Student: What surface does this minibinder cover on its target, a bacterial AAA+ ATPase domain-containing protein?

The target sequence is MDTMKRNLQKHILEDLPKKIVLISGPRQTGKTTISKQLCDQFDYFNYDSGEDRLAIRQKRWDRSKLLIIFDELHKMKQWKRWLKGVFDTEGIPPQILVTGSAKLDIHKRVGDSLAGRYFQYRLHPLDLKEIHQFLNVKIEDGFNTLWHCSGFPEPFLEGSRTYYRRWRRSHIDIILRQDLIDLSSVRDIESVQTLVLLLSQRTGSTVSYANLARDLDRDPNTIKRWLQLLENLYIIYRVTPYSKNVARSLKKEPKFYFYDHALIEDEGARLENIVANALKKELHFLEDTQGIKGALHYLRTKDGQELDFLVTLDGVPTHLIEVKMGDDKPAYGFRHFSKLFPDAMHFQVVKNLLRDTSLPNGLFIKQVIPWLAELSLLTK

The starting binder is MNISLLIARLKRLIRIYEFLRDGDPDSPDGDFILNFFGLFDGDPTIETAAEEIRETARELRRALAQ

Structure prediction before any mutation:
Amino acid sequence: MDTMKRNLQKHILEDLPKKIVLISGPRQTGKTTISKQLCDQFDYFNYDSGEDRLAIRQKRWDRSKLLIIFDELHKMKQWKRWLKGVFDTEGIPPQILVTGSAKLDIHKRVGDSLAGRYFQYRLHPLDLKEIHQFLNVKIEDGFNTLWHCSGFPEPFLEGSRTYYRRWRRSHIDIILRQDLIDLSSVRDIESVQTLVLLLSQRTGSTVSYANLARDLDRDPNTIKRWLQLLENLYIIYRVTPYSKNVARSLKKEPKFYFYDHALIEDEGARLENIVANALKKELHFLEDTQGIKGALHYLRTKDGQELDFLVTLDGVPTHLIEVKMGDDKPAYGFRHFSKLFPDAMHFQVVKNLLRDTSLPNGLFIKQVIPWLAELSLLTK
Amino acid sequence: MNISLLIARLKRLIRIYEFLRDGDPDSPDGDFILNFFGLFDGDPTIETAAEEIRETARELRRALAQ
Repeated sequence: MDTMKRNLQKHILEDLPKKIVLISGPRQTGKTTISKQLCDQFDYFNYDSGEDRLAIRQKRWDRSKLLIIFDELHKMKQWKRWLKGVFDTEGIPPQILVTGSAKLDIHKRVGDSLAGRYFQYRLHPLDLKEIHQFLNVKIEDGFNTLWHCSGFPEPFLEGSRTYYRRWRRSHIDIILRQDLIDLSSVRDIESVQTLVLLLSQRTGSTVSYANLARDLDRDPNTIKRWLQLLENLYIIYRVTPYSKNVARSLKKEPKFYFYDHALIEDEGARLENIVANALKKELHFLEDTQGIKGALHYLRTKDGQELDFLVTLDGVPTHLIEVKMGDDKPAYGFRHFSKLFPDAMHFQVVKNLLRDTSLPNGLFIKQVIPWLAELSLLTK
Repeated sequence: MNISLLIARLKRLIRIYEFLRDGDPDSPDGDFILNFFGLFDGDPTIETAAEEIRETARELRRALAQ
């Protein structure tokens, strides 16, 4: 636990001498743990603590330490302006690390007051690659625990389905009853909890704002705002259709996926969400460590042909991916989309598959567990 | 830049060029083939696609020489 390594750790260490480092991601993904493992000489403050809020405001930290960690600093009004002042007047050392359980780059009308002074990293729940590499767990056992208990370190390491369910209730309550209230004026927490449930039942399907609004007896603009807040709090993320331009993509219905895939009851949708999470994590890793801008989309024609995922790297389609529980026959959507993206890798990943197959047309039908354990979106 | 990504970029640009030259711009397939965000500053033309192909090829040649 105290020595669990993450794939971001070495990259964060390399950047801390150069700029402020921001780490964002879902609550309880281990942001605090990774921060405290970076070096032995640190001072730590959490803005959720009244004592620490005072210490932060009075700038009472130990200047003999190499590293200062500000956890949940985004809850301070104008925290970026405040931090700019600290950095511009004191410089490095000490190195400055900020962690937060909400998106740290929330858009405003005015520009970013920290611009040019930081690097940002996005920490995800554990994936099968990290589980195998850093926890020395066989990939089949690691996947089974991931499947039932999520990738969040605490319930994953406990490995108990009952513990996960108790943890999940507390986890959602903390986000909705503390972080959402701190971030917004929303007070109807019960309706937001219902929205989360409705979304979990629609994972893998496109979402109609009008239908959600009708189910919750709310205005569609309210639903749109709540979904954006849930994204900002790392409960969900959206996947848009691959389209000729951004404006067309924004007009089409998105899909939403959960950072906690174990929330999803339907096994096919849960598997699809595990794959989406692994892809999103790899894309964030490439962007945060190498500056390669990646995107995750779904593919759908007007007549209903569909593939689950398309991956782009720096605007180039590189992967087409379909997810199946047990079907080893090529998904029908490959007949259409393979011809449109012949230079992308084409994968059908299957949970219950006897053996991998490579078809003459270039489609790879792969066992999902080894595929996840070795997932790499960029080859050398 | 990564060599395999440069190769993928070049192939993608050639496919966009070929579609601009020979394809039906109103084809539904154009919604997928002519996705140019991240590749061009605005709508591509045959001329700008050819320019990006040449620049990407030069970049690839430099990467292979190292």

Tutor: It covers a patch of strands, loops and helical residues, where hydrophobic side chains lie among charged ones. All the structures and outcomes here are computed from predictions of the interface, not measured.

Student: The first trial is Asn35Asp + Phe37Tyr, in a binder loop. Asn35 touches target Tyr242 and Lys244 and hydrogen-bonds to the Ser243 backbone, while Phe37 touches target Val246. What happens?

Tutor: The pair is predicted to destabilize the complex greatly. No reliable pose emerges, and the two effects cannot be separated.

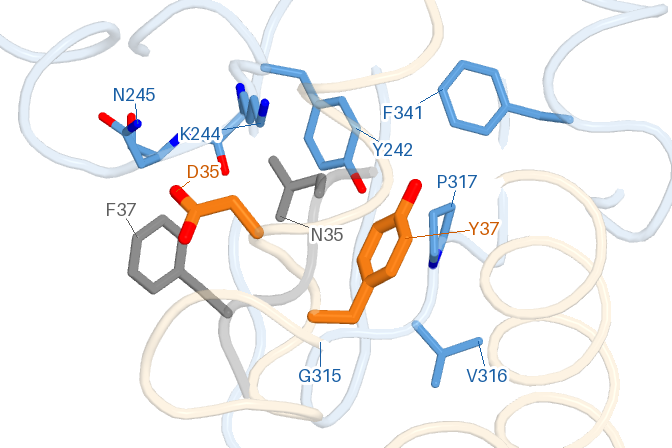
Asn35Asp + Phe37Tyr is overlaid on the earlier pose near target Tyr242 and Lys244, with old side chains gray, new ones orange and target residues blue. Each close-up shows one of several predicted models, with close polar atoms joined by dashes; the text goes by what most predictions agree on, which may be fewer bonds.

Student: In the binder's second helix, Asp31 has a salt bridge to target Arg248 and a backbone hydrogen bond with Lys244. What about Asp31Asn?

Tutor: It is predicted to destabilize the complex, leaving the pose uncertain. Asparagine is similar in size but neutral, so the charge probably matters.

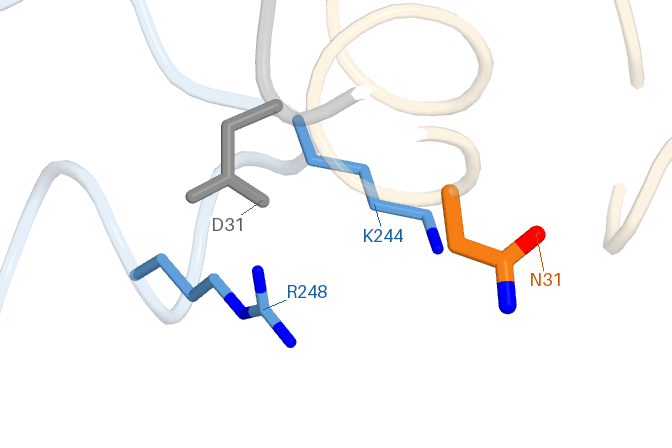
Asp31Asn is overlaid on the earlier pose beside target Lys244 and Arg248.

Student: Its neighbor Phe32 nestles against target Leu299, Thr301, Phe337, Leu340 and Phe341. How does Phe32Thr fare?

Tutor: Destabilization is predicted, with no dependable placement. Threonine is probably too small and polar for that largely hydrophobic pocket.

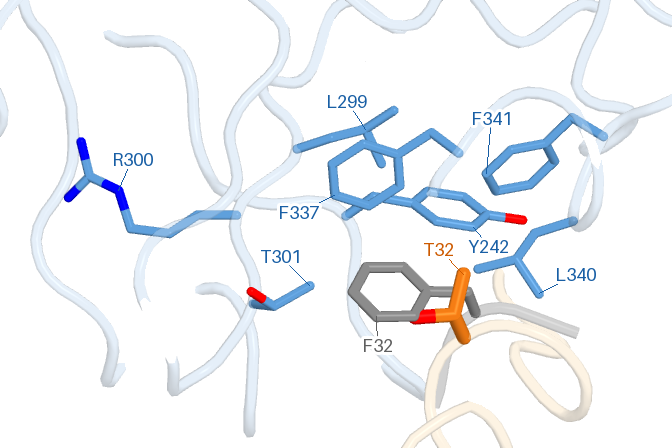
Phe32Thr is shown with target Leu299, Phe337, Leu340 and Phe341.

Student: And Arg15Tyr, in the first helix? The arginine touches target Pro342 and hydrogen-bonds to the Lys339 backbone.

Tutor: That is predicted to destabilize the complex severely. The new contacts are unclear, but tyrosine may be unable to reproduce the flexible arginine's bond.

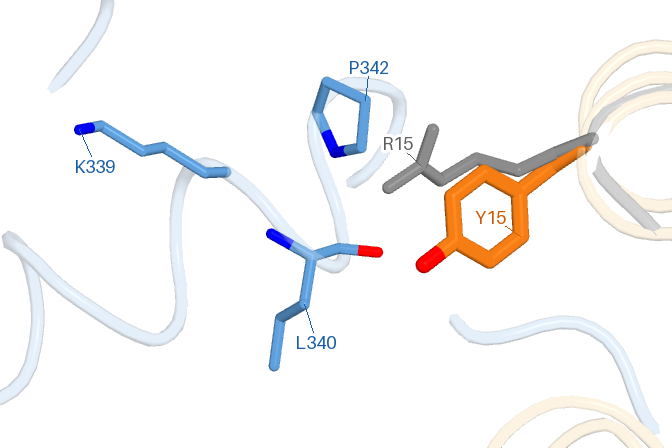
Arg15Tyr is overlaid on the earlier pose near target Lys339 and Pro342.

Student: Arg15Phe + Phe32Leu changes both that arginine and the ring in the pocket. What follows?

Tutor: A large predicted destabilization, without a settled pose. Phenylalanine's side chain cannot make arginine's hydrogen bond, and leucine fills less space than a ring, so either could contribute.

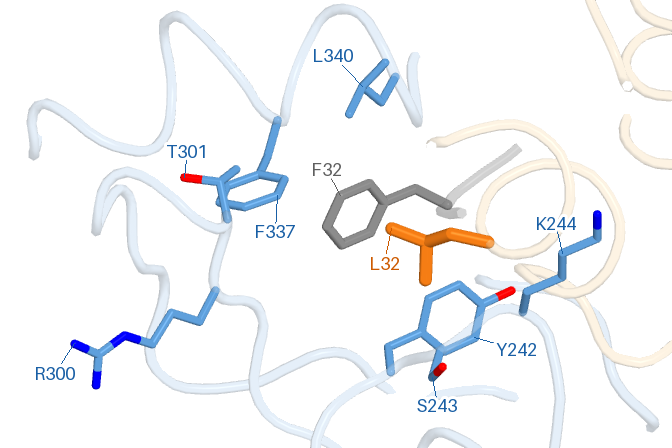
Phe32Leu is overlaid on the earlier pose near target Thr301, Phe337 and Leu340.

Student: Ala8, in the first helix, only grazes target Val316. What does Ala8Tyr do?

Tutor: It is predicted to destabilize the complex sharply. No trustworthy pose shows why, though there may be too little room for a ring.

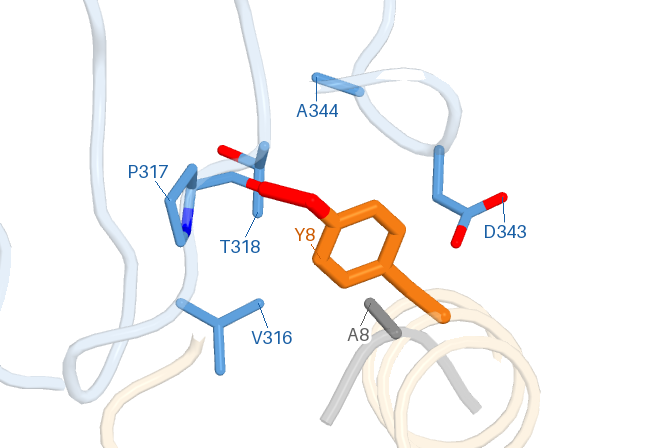
Ala8Tyr is shown with target Val316, Pro317 and Asp343.

Student: How about Ile33Met, where the second helix rests on target Leu340?

Tutor: Strong destabilization is predicted, and the binder's position is uncertain. Both residues are hydrophobic, which suggests that isoleucine's branched shape matters.

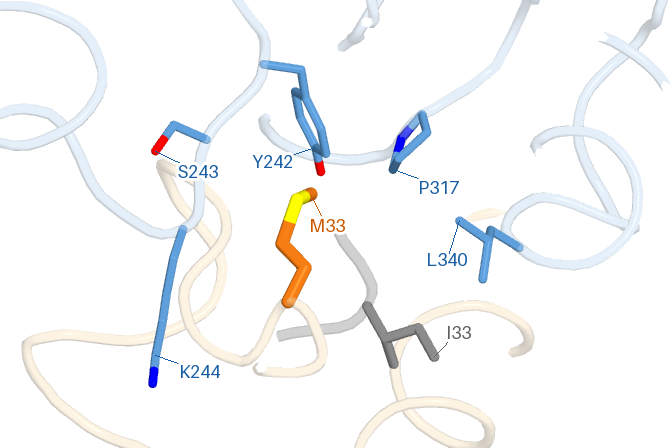
Ile33Met is overlaid on the earlier pose near target Pro317 and Leu340.

Student: In the first helix, Leu5 contacts target Leu313, Asp314 and Leu378, and Lys11 contacts target Asp343. What comes of Leu5Val + Lys11Thr?

Tutor: Together they are predicted to destabilize the complex greatly, with no clear pose. Shorter, beta-branched side chains could lose reach or weaken the helix, but neither mutation is isolated.

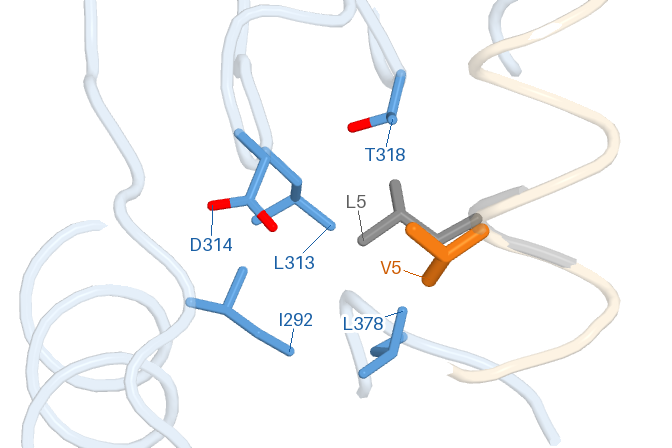
Leu5Val is overlaid on the earlier pose near target Leu313, Asp314 and Leu378.

Student: On the same helix, Arg12 hydrogen-bonds to target Tyr242 and lies against Pro317. What about Arg12Gln?

Tutor: The prediction is a much less stable complex. The pose is unresolved, but glutamine may be too small to cover this patch.

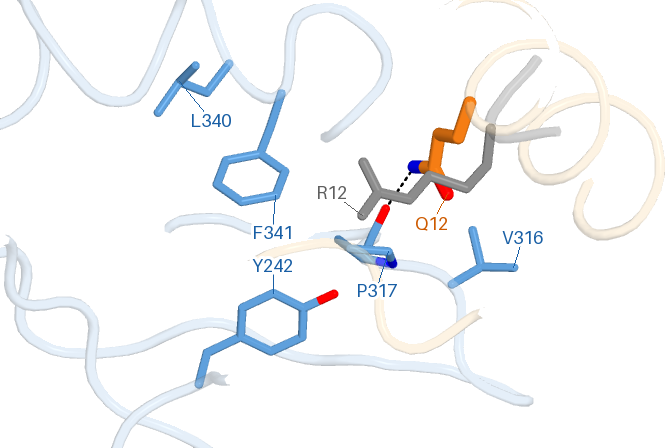
Arg12Gln is shown with target Tyr242, Val316 and Pro317.

Student: The start remains the best design so far. What if Phe37Glu replaces the loop's ring against target Val246?

Tutor: That is predicted to stabilize the complex, and it carries forward. Glu37 only brushes target Gly315, but binder Leu5 and Arg12 gain contacts with target Ile292 and Val316, respectively, and Asp31 hydrogen-bonds to target Ser243. The benefit may come from the binder settling differently.

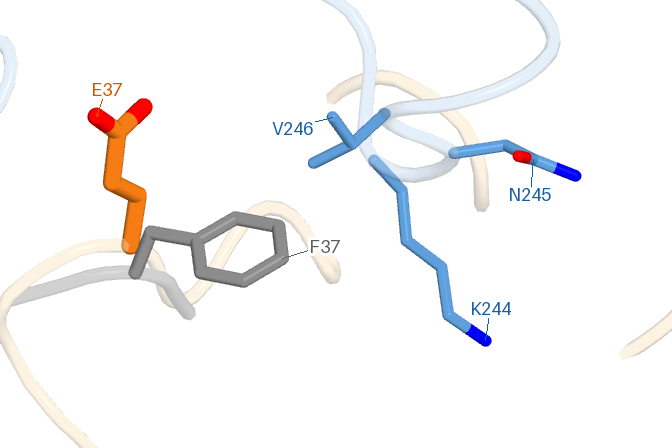
Phe37Glu is shown with target Lys244, Asn245 and Val246.

Student: Pro28, in the second helix, has no consistent target contact. How does Pro28Glu compare?

Tutor: It is predicted to stabilize the complex and joins the best design so far. Glu28 meets target Thr301 and Lys302 and hydrogen-bonds to the latter's backbone, probably adding an anchor. Binder Asn35 gains a backbone hydrogen bond to target Tyr242, while Asp31 loses its bond to Ser243.

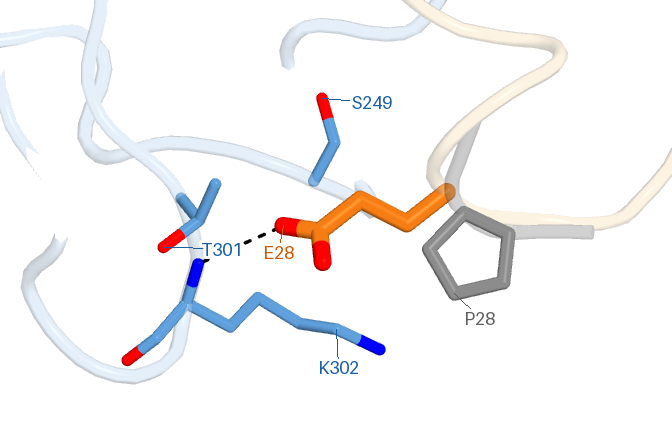
Pro28Glu is shown with target Ser249, Thr301 and Lys302.

Student: Further along, Ile33 leans on target Leu340, and Leu34 skims target Lys244. What does Ile33Tyr + Leu34Glu give?

Tutor: Severe predicted destabilization, and no reliable arrangement. Tyrosine might crowd the interface, or glutamate might disturb hydrophobic packing.

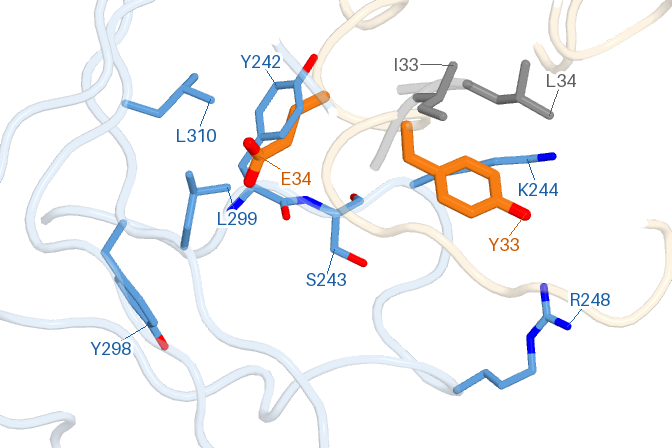
Ile33Tyr + Leu34Glu is overlaid on the earlier pose near target Tyr242, Lys244 and Leu299.

Student: And Arg9Met, where the first helix touches target Val316?

Tutor: It is predicted to destabilize the complex strongly, leaving the pose in doubt. The valine contact alone doesn't explain that.

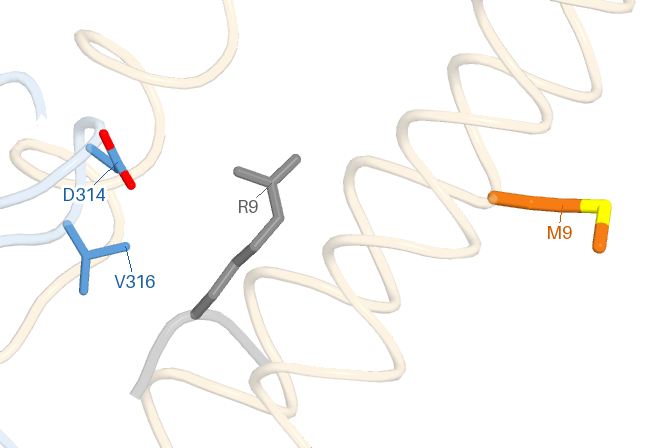
Arg9Met is overlaid on the earlier pose beside target Asp314 and Val316.

Student: What about Lys11Tyr, at the lysine lying against target Asp343?

Tutor: Predicted stability is essentially unchanged, so lysine stays. Tyrosine keeps that contact, suggesting the positive charge is dispensable. Binder Asp31 gains hydrogen bonds to target Ser243 and Lys244, while Leu5 loses touch with target Ile292.

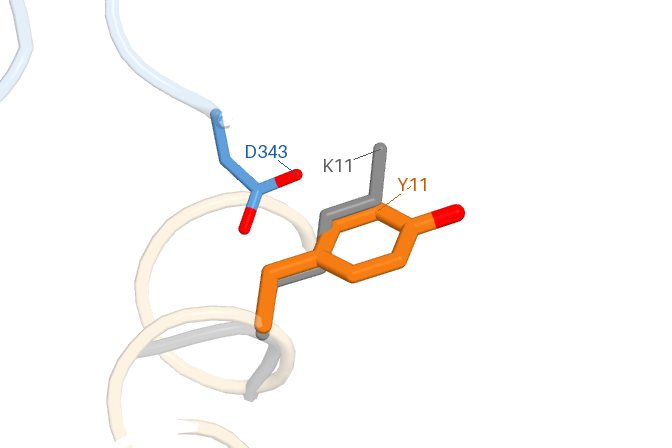
Lys11Tyr is shown with target Asp343.

Student: In the binder loop, Phe36 has no lasting partner on the target. What happens with Phe36Thr?

Tutor: This mutation is predicted to stabilize the complex and is kept. Thr36 scarcely reaches target Gly315, but neighboring Glu37 now rests against target Tyr242 and Thr312. Removing the ring may let the loop sit closer.

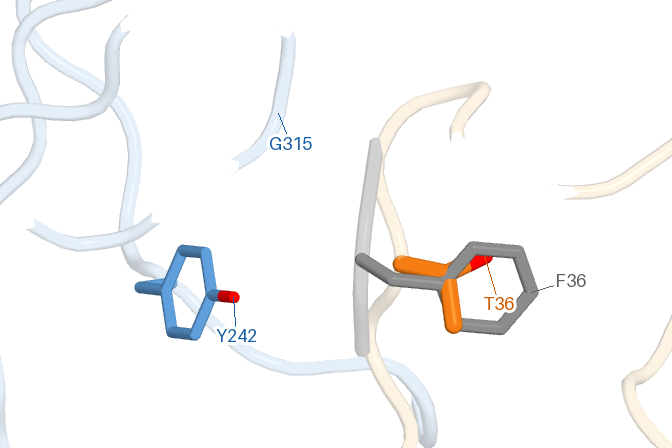
Phe36Thr is shown with target Tyr242 and Gly315.

Student: Binder Arg12 and Asn35 both hydrogen-bond to target Tyr242. Arg12 also touches target Val316 and Pro317, while Asn35 lies along Tyr242, Ser243 and Lys244. How does Arg12Trp + Asn35Gly fare?

Tutor: Stabilization is predicted, and both are kept. Trp12 gives up the hydrogen bond but covers target Val316, Pro317 and now Phe341. Gly35 retains only its backbone bond to Tyr242. Among other shifts, binder Asp31 regains its bond to target Ser243, and Phe32 loses contact with Tyr242. The broad ring may suit this hydrophobic patch, and glycine may relax the loop, but neither can be credited alone.

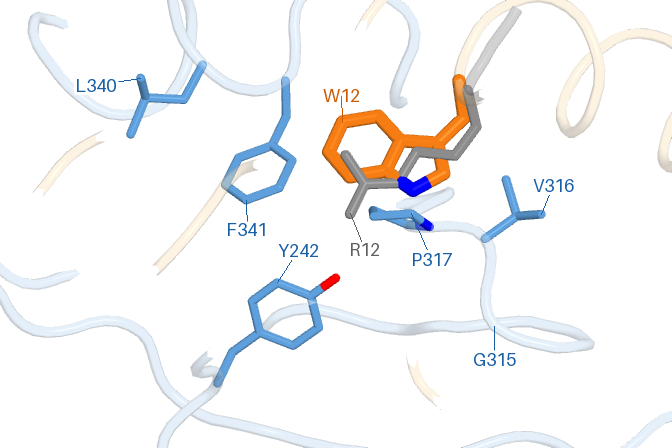
Arg12Trp is shown with target Tyr242, Val316, Pro317 and Phe341.

Student: Which design ranks highest overall?

Tutor: The one carrying Arg12Trp + Pro28Glu + Asn35Gly + Phe36Thr + Phe37Glu. Its complex is predicted to be far more stable than the starting one, with a confidently modelled interface.

Its sequence is MNISLLIARLKWLIRIYEFLRDGDPDSEDGDFILGTEGLFDGDPTIETAAEEIRETARELRRALAQ

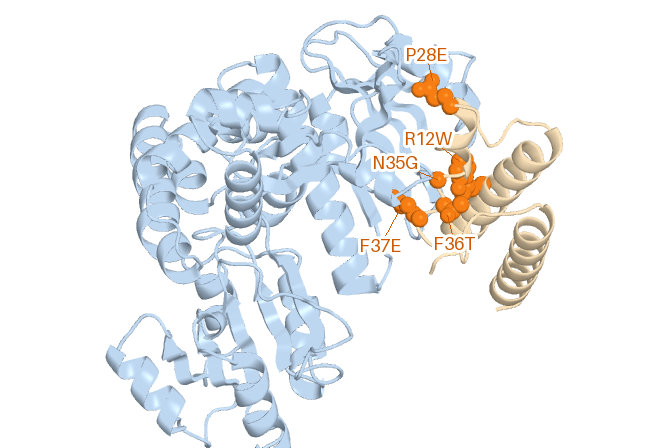
The whole final complex shows the target in pale blue and the binder in pale orange, with side chains that differ from the start as orange spheres.

Student: So what does this target want from a binder?

Tutor: The predictions favor hydrophobic side chains of particular shapes: aromatic Phe32 in the pocket around target Leu299 and Phe337, branched Ile33 on target Leu340, and Leu5 against target Ile292 and Leu313. They also favor a large residue at binder position 12, with tryptophan ranking best alongside Gly35.

Around these, they favor polar anchors. Arg15 and Glu28 bond to the target backbone at Lys339 and Lys302. Acidic Asp31 pairs with a basic target residue, Arg248 at the start and Lys252 in the best design. There, Glu37 hydrogen-bonds to target His297 and Thr312, and the smaller threonine is preferred to phenylalanine beside it.

Binder position 11 tolerates lysine or tyrosine. The predictions argue against a bulky ring at 8, methionine at 9 or 33, glutamine at 12, an aromatic at 15, neutralizing Asp31 or shrinking Phe32.